# Side-chain preferences at a nanobody interface with CpcD

The target is CpcD, a protein from cyanobacteria (Cyanophyceae), and the sequence studied may represent a single domain of it. The binding site spans strands, neighbouring helices and connecting loops. The binder is a nanobody of 121 residues. All structures and effects on binding described here come from computation, and none has been measured.

Target sequence: MLLFTVEELEQRGIPYNQKSQFVFQGRLFTKTISFSQRIRETAIELYKSYLNSGVFCMLVETPEYVTICRQK

Starting nanobody: QVQLVETGGGLVQPGGSLRLSCAASGFIFSKEAIGWARQVPGKGLEWVSYISDGGSSKYQDSVKGRFTISRDNAKSTVYLQMNSLKPEDTAVYYCATMDELGDGLIMILSWGQGTQVTVSS

A model of the two together, with the target as the first chain:
């Protein structure tokens, strides 16, 4: 499962906080919607649903919320 | 606990109208920003509209001018009036409490079970 903190992405040189889109491992991702950490399992279930549908995605989190990012 | 129950979904022809309702309980309704997200087949989940506790409303560009969100604090209910419906509006629509995170990103804090809207000939 592709799940990273914002800090981990920034340590890899990915300027996650600067734009609505970013490149990770040669793929362009866009931020779509976030979920409170209290319902973090909802984001994980959506991630799994996307993969089962052939949609490549990743999860990026802060202490407060999780954002699902979809390959464009 | 927080409960959000969506009603009013159904099958409608292109160009038609539909009104969704969301009955809320388990929190102080008048103090929450509430809105709608939709799960679009093949495209995923996107926010549609929300209305702040002060009554200010916002809309995703694809629905501006066609959809109107409103709230009735006395009934703890949020409405989404959907006009000029298009096949691309086909989705499961979820009522949700929401926060704006900046840069146009929306956070869902709680949400309902959803109601299906199908726009098809």
């Amino acid at each position: 499962m592709l799940l990273f903190t914002v800090e981990e992405l920034e340590q890899r040189g990915i300027p996650y906080n600067q734009k609505s889109q970013f490149v990770f491992q040669g793929r362009l991702f866009t931020k779509t919607i976030s979920f409170s950490q209290r319902i973090r399992e909802t984001a994980i279930e959506l991630y799994k649903s996307y993969l089962n549908s052939g949609v490549f995605c990743m999860l990026v989190e802060t202490p407060e919320y999780v954002t699902i990012c979809r390959q464009k | 606990q927080v409960q959000l129950v969506e009603t009013g979904g159904g099958l409608v022809q292109p160009g038609g109208s539909l009104r969704l309702s969301c009955a809320a309980s388990g929190f102080i309704f008048s103090k929450e920003a509430i809105g709608w997200a939709r799960q679009v087949p093949g495209k995923g989940l996107e926010w549609v509209s929300y209305i702040s506790d002060g009554g200010s409303s916002k809309y995703q560009d694809s629905v501006k001018g066609r959809f109107t969100i409103s709230r009735d604090n006395a009934k703890s209910t949020v409405y989404l009036q959907m006009n000029s419906l298009k096949p691309e509006d086909t989705a499961v629509y979820y009522c949700a409490t929401m926060d704006e995170l900046g840069d146009g990103l929306i956070m869902i804090l709680s949400w309902g079970q959803g109601t299906q809207v199908t726009v098809s000939s």

Residues are numbered sequentially along each chain, without an antibody numbering scheme. The site centres on the target strand from K31 to S36, with Y65 and T67 on another strand and R38 and I39 in the loop that follows S36. In the starting model, the nanobody's third hypervariable loop, CDR3, runs alongside this strand, and its I106 and I108 form hydrogen bonds with the target's backbone. The nanobody framework also takes part: L45 and W111 lie against target F35 and nearby residues, while K43 reaches target R70.

All substitutions are in the nanobody. Each mutant is built from, and compared with, the best design up to that point, called the working design.

## CDR3 along the target strand

The first mutant combines L101I and L105Y. Originally, L101 rests on target Y65, and L105 lies against target K31, I33 and T67. The pair is predicted to impair binding. I101 still meets Y65, but Y105 sits against S20 and K31, away from I33 and T67. The ring may fit poorly where leucine sat, although the effects of the substitutions cannot be separated.

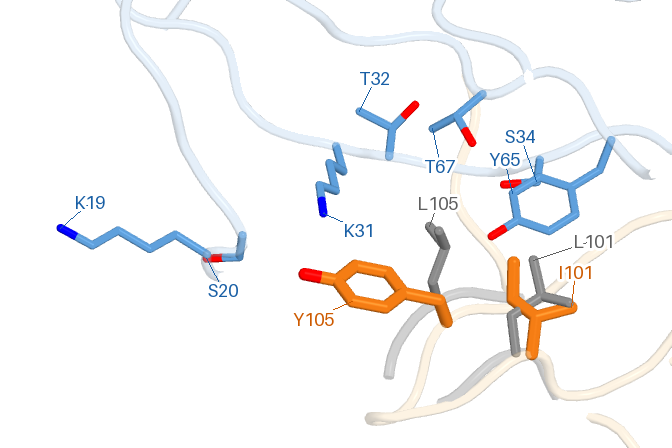
L101I and L105Y near target S20, K31, Y65 and T67, with old side chains in gray, new ones in orange and target residues in blue. Only one of the repeated predictions is pictured each time, with dashes for its possible hydrogen bonds; the text follows the consensus of the predictions, so the two can differ.

I106V shortens a residue whose contact is a main-chain hydrogen bond with target S34. The mutant ranks about the same, and the working design is retained. Valine preserves the bond, probably because it is also β-branched and suits an extended backbone.

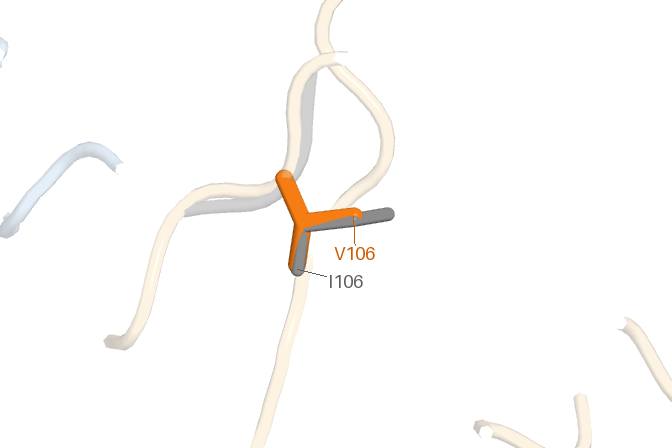
I106V, with no target residue near enough to be drawn.

L105F on its own replaces the leucine that touches target K31, I33 and T67. This is a far poorer predicted binder. Like tyrosine, phenylalanine contacts S20 and K31 and gives up I33 and T67. Since it has no hydroxyl, the size and shape of the ring are the likely difficulty.

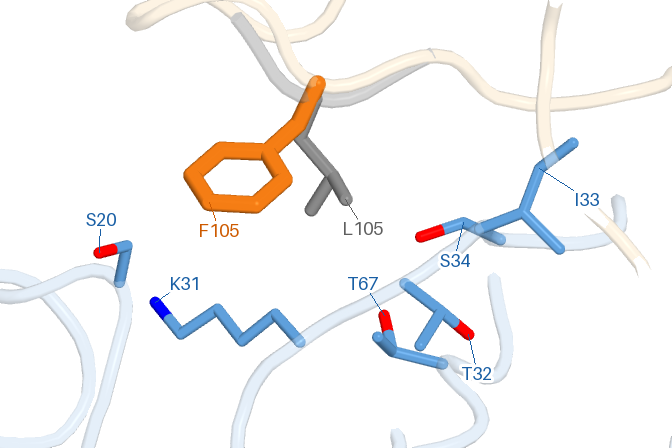
L105F beside target S20, K31, I33 and T67.

I108R alters a residue that lies against target I33 and F35 and hydrogen-bonds to the backbone of S34 and S36. The substitution is expected to hurt severely. The nanobody can no longer be placed reliably, so no new contacts can be assigned. A charged group is probably ill suited to this nonpolar patch.

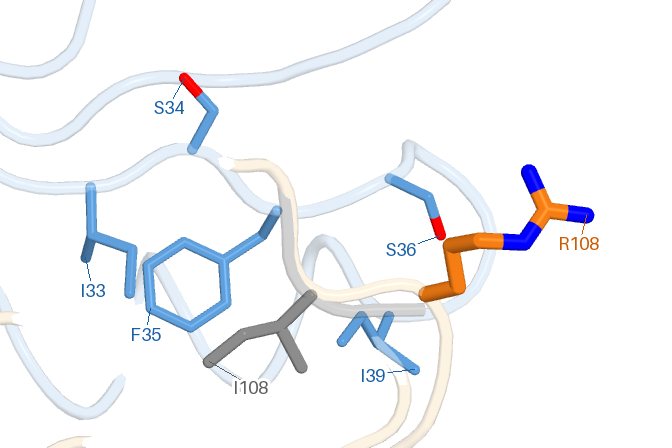
I108R with target I33, S34, F35, S36 and I39.

L109F enlarges a leucine that only grazes target S36, R38 and I39. It ranks worse. F109 makes a backbone hydrogen bond to R38, so the contacts do not explain the loss, though a larger hydrophobic group may have little to offer beside serine and arginine.

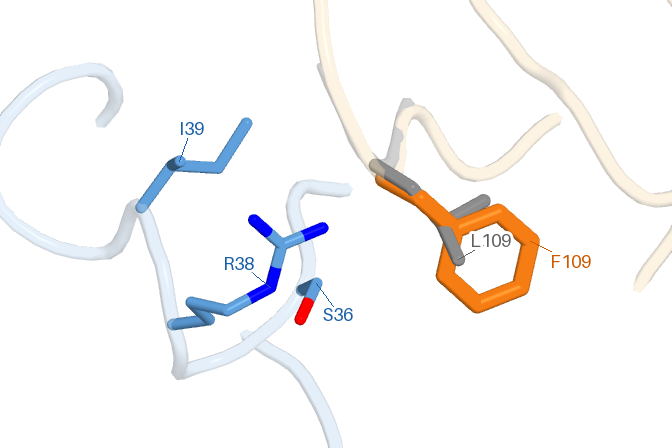
L109F next to target S36, R38 and I39.

L105V puts a smaller aliphatic residue in place of the leucine touching target K31, I33 and T67. Predicted binding is essentially unchanged, and leucine stays. Valine keeps K31 and I33 but loses T67, while the nanobody's D103 gains a salt bridge with K31. Either the T67 contact is dispensable or the salt bridge compensates for it.

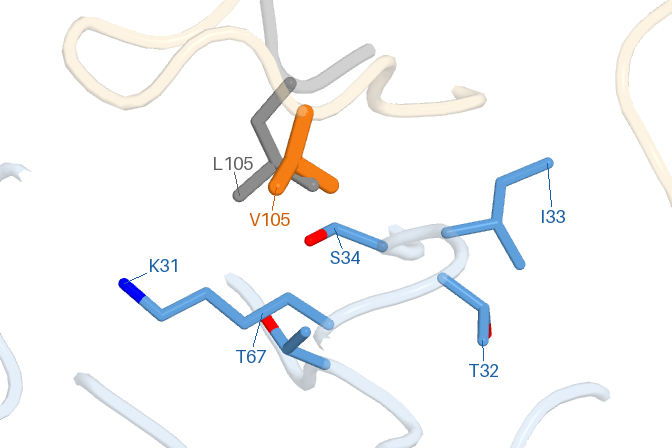
L105V against target K31, I33 and T67.

L101F introduces an aromatic ring where leucine meets target Y65. The mutant ranks far worse. F101 still touches Y65 and now reaches S34 as well, so the contacts give no clear cause. One possibility is that the rigid ring disturbs the way CDR3 settles against the strand.

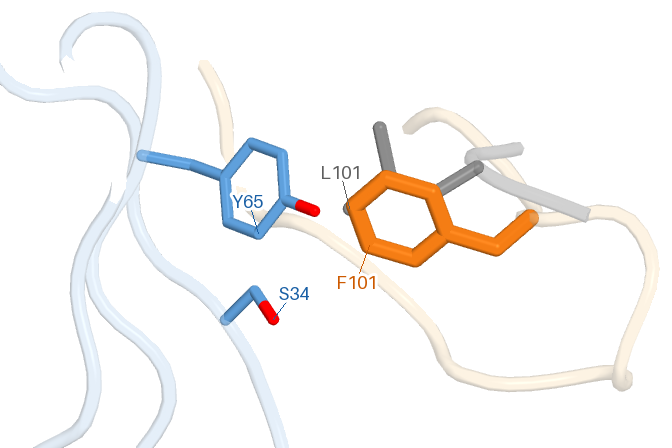
L101F near target S34 and Y65.

I108K exchanges the isoleucine lying against target I33 and F35 for lysine. A large loss of binding is predicted. As with arginine, no dependable arrangement of the complex emerges, which is consistent with the cost of placing a charge against a hydrophobic surface.

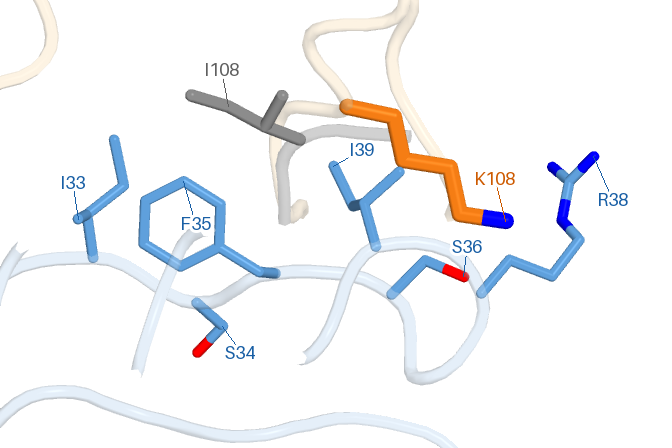
I108K, with the mutant laid onto the earlier design's pose, near target I33, F35, S36 and R38.

## The S34–S36 edge and the R38 loop

I106L and S110G are introduced together. I106 is bonded to the backbone of target S34, and S110 makes only a glancing contact with target I39. The result is a much poorer predicted binder. Both contacts survive, but the nanobody's L105 loses its hold on target I33. Removing the β-branch at 106 or adding glycine's flexibility at 110 could loosen the segment, and this mutant does not distinguish between them.

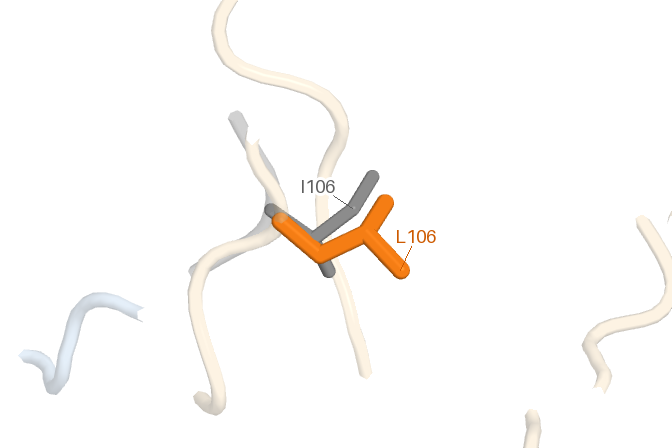
I106L, with no target residue close enough to appear.

I108T keeps the β-branched shape of the residue touching target I33 and F35, while making it smaller and polar. It too is expected to hurt greatly. The binding pose becomes uncertain even without a charge, suggesting that the position needs enough hydrophobic bulk and that branching alone is insufficient.

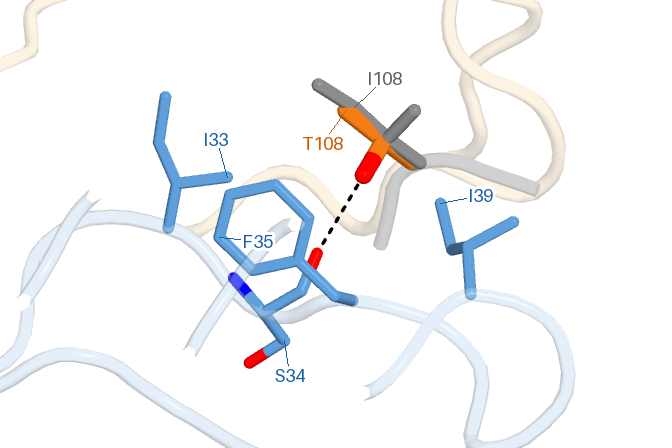
I108T beside target I33, S34, F35 and I39.

L109D places an acid where leucine skims target S36, R38 and I39. This substitution is predicted to improve binding and enters the working design. D109 sits against S36, hydrogen-bonds to it and forms a salt bridge with R38. A short carboxylate appears to complement these polar neighbours in a way that neither leucine nor phenylalanine can.

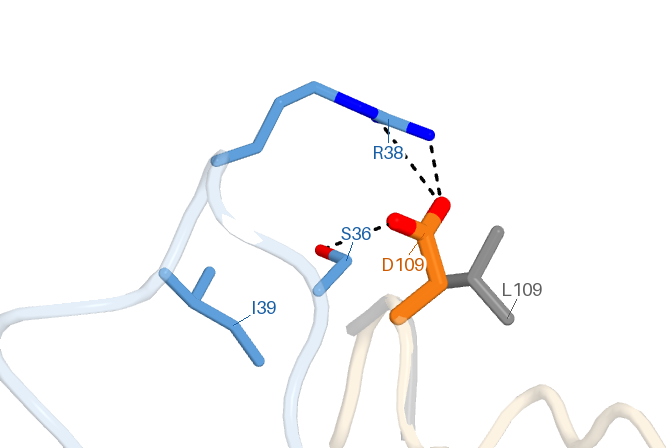
L109D with target S36, R38 and I39.

On this background, L105D brings an acid to the position where leucine contacts target K31, I33 and T67. The mutant ranks far below the working design. Aspartate retains only a faint contact with K31 and forms no salt bridge. The nearby lysine apparently cannot make up for the loss of aliphatic contact with I33, which leucine and valine both provide.

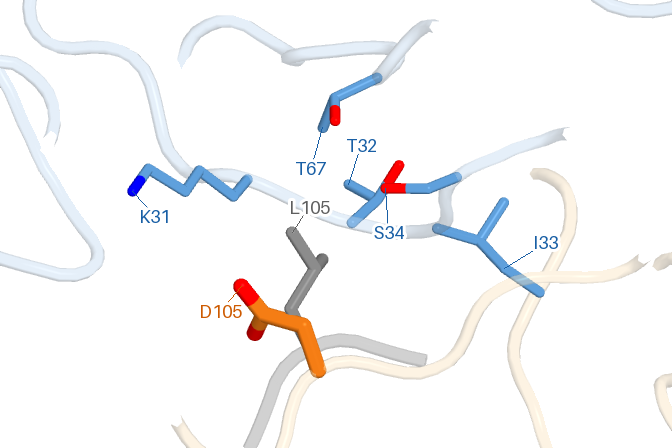
L105D near target K31, I33 and T67.

I108G removes the side chain that covers target I33 and F35. Binding is predicted to be strongly impaired. Once again the pose is unresolved. Glycine can in principle make the same backbone hydrogen bonds, so the series points to the nonpolar side chain as the anchor that holds this segment in place.

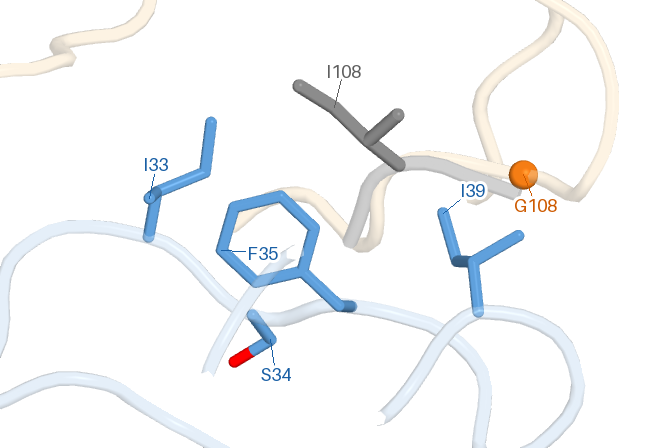
I108G opposite target I33, S34, F35 and I39.

## The K19 side and the interface periphery

The next mutant pairs D103L with I106V. D103 only brushes target N17, while I106 makes its main-chain bond with target S34. The combination is a better predicted binder, and both substitutions are carried forward. L103 lies against target K19, V106 adds contact with I33 while keeping its bond, and L105 now reaches T32. Leucine may gain by covering the aliphatic stem of the lysine. The earlier neutral result for I106V hints at a larger role for D103L, but that substitution is never tested alone.

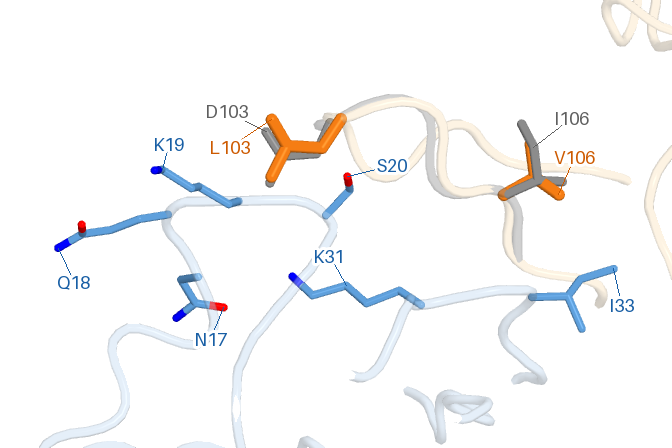
D103L and I106V near target N17, K19, K31 and I33.

S57T changes a CDR2 residue with no persistent target contact. It is expected to make little difference and is not adopted. Threonine also stays clear of the target. L105 loses its contact with target T32, which suggests that this contact is of minor importance.

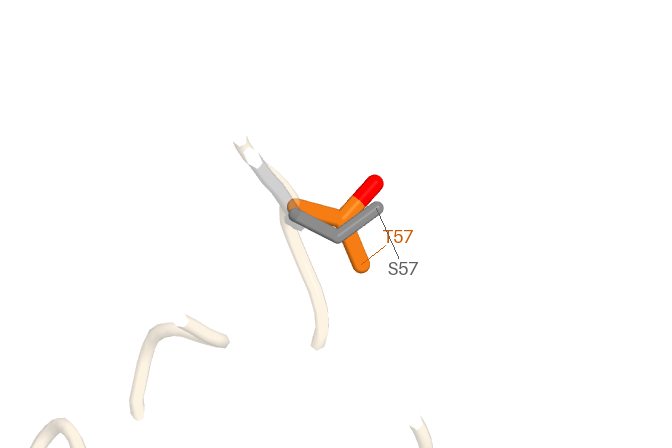
S57T, with no target residue within drawing distance.

D99V removes a charge from a CDR3 position that likewise has no lasting contact with the target. The ranking hardly moves, so aspartate remains. Valine finds no steady partner either, a likely reason why so marked a chemical change matters so little.

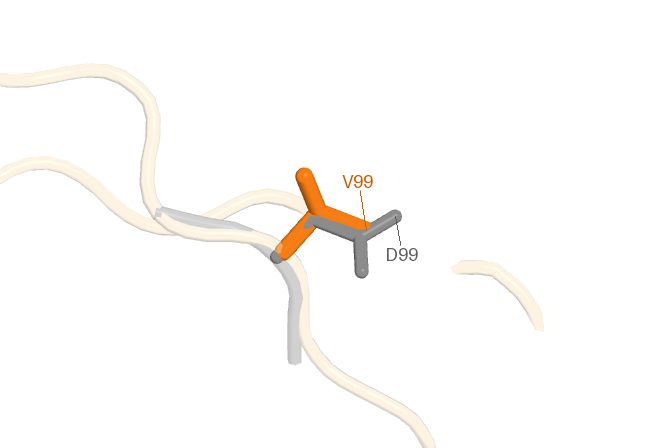
D99V, with no target residue nearby to show.

L101N and L103I together replace the leucines resting on target Y65 and K19, respectively. This mutant ranks far worse and is set aside. N101 keeps Y65 and gains a hydrogen bond to S34, but I103 leaves K19 and only skirts Y16, N17, K31 and Y65. The nanobody's L105 also loses target T32, I33 and T67. The loop seems to shift, giving up more than the new bond returns, though neither substitution can be blamed individually.

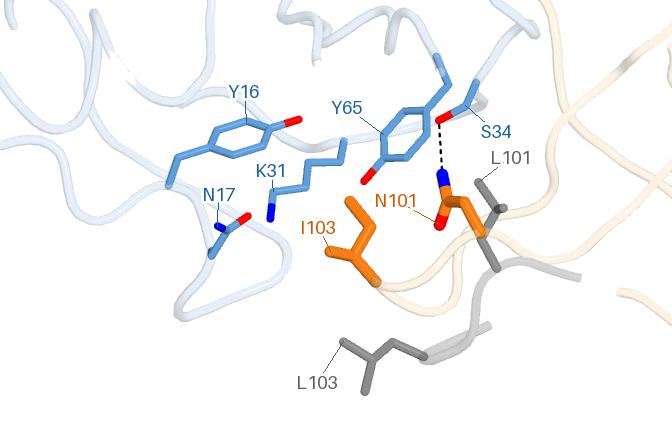
L101N and L103I, with the old binder laid onto the new pose, near target Y16, N17, K31, S34 and Y65.

## The interface as a whole

The best design carries D103L, I106V and L109D. It is a far better predicted binder than the starting nanobody, and its interface is modelled with confidence. In this model, the nanobody's D109 and S110 both hydrogen-bond to target R38.

Final nanobody: QVQLVETGGGLVQPGGSLRLSCAASGFIFSKEAIGWARQVPGKGLEWVSYISDGGSSKYQDSVKGRFTISRDNAKSTVYLQMNSLKPEDTAVYYCATMDELGLGLVMIDSWGQGTQVTVSS

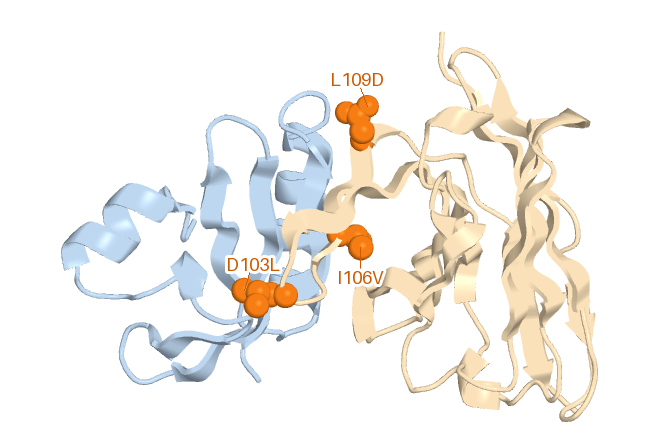
The whole final complex, with the target in pale blue, the nanobody in pale orange and side chains that differ from the start as orange spheres.

The predictions favor a CDR3 that pairs with the backbone of target S34 and S36 and covers the adjoining surface with aliphatic side chains. Nanobody position 108 is best left as isoleucine against target I33 and F35, since arginine, lysine, threonine and glycine all rank far worse. Position 105 suits leucine or valine in contact with target I33, and disfavors rings and aspartate. Leucine remains the preferred residue at 101, against target Y65, where phenylalanine should be avoided. Position 106 accepts isoleucine or valine. The nanobody's M107, L45 and W111 all contact target F35 in the models, but their preferences are untested.

At the margins, the predictions favor aspartate at 109, facing target S36 and R38, over a large hydrophobic residue. They also favor leucine at 103 beside target K19, at least in combination with V106. The substitutions tried at 57 and 99, which have no steady contact with the target, offer no predicted gain.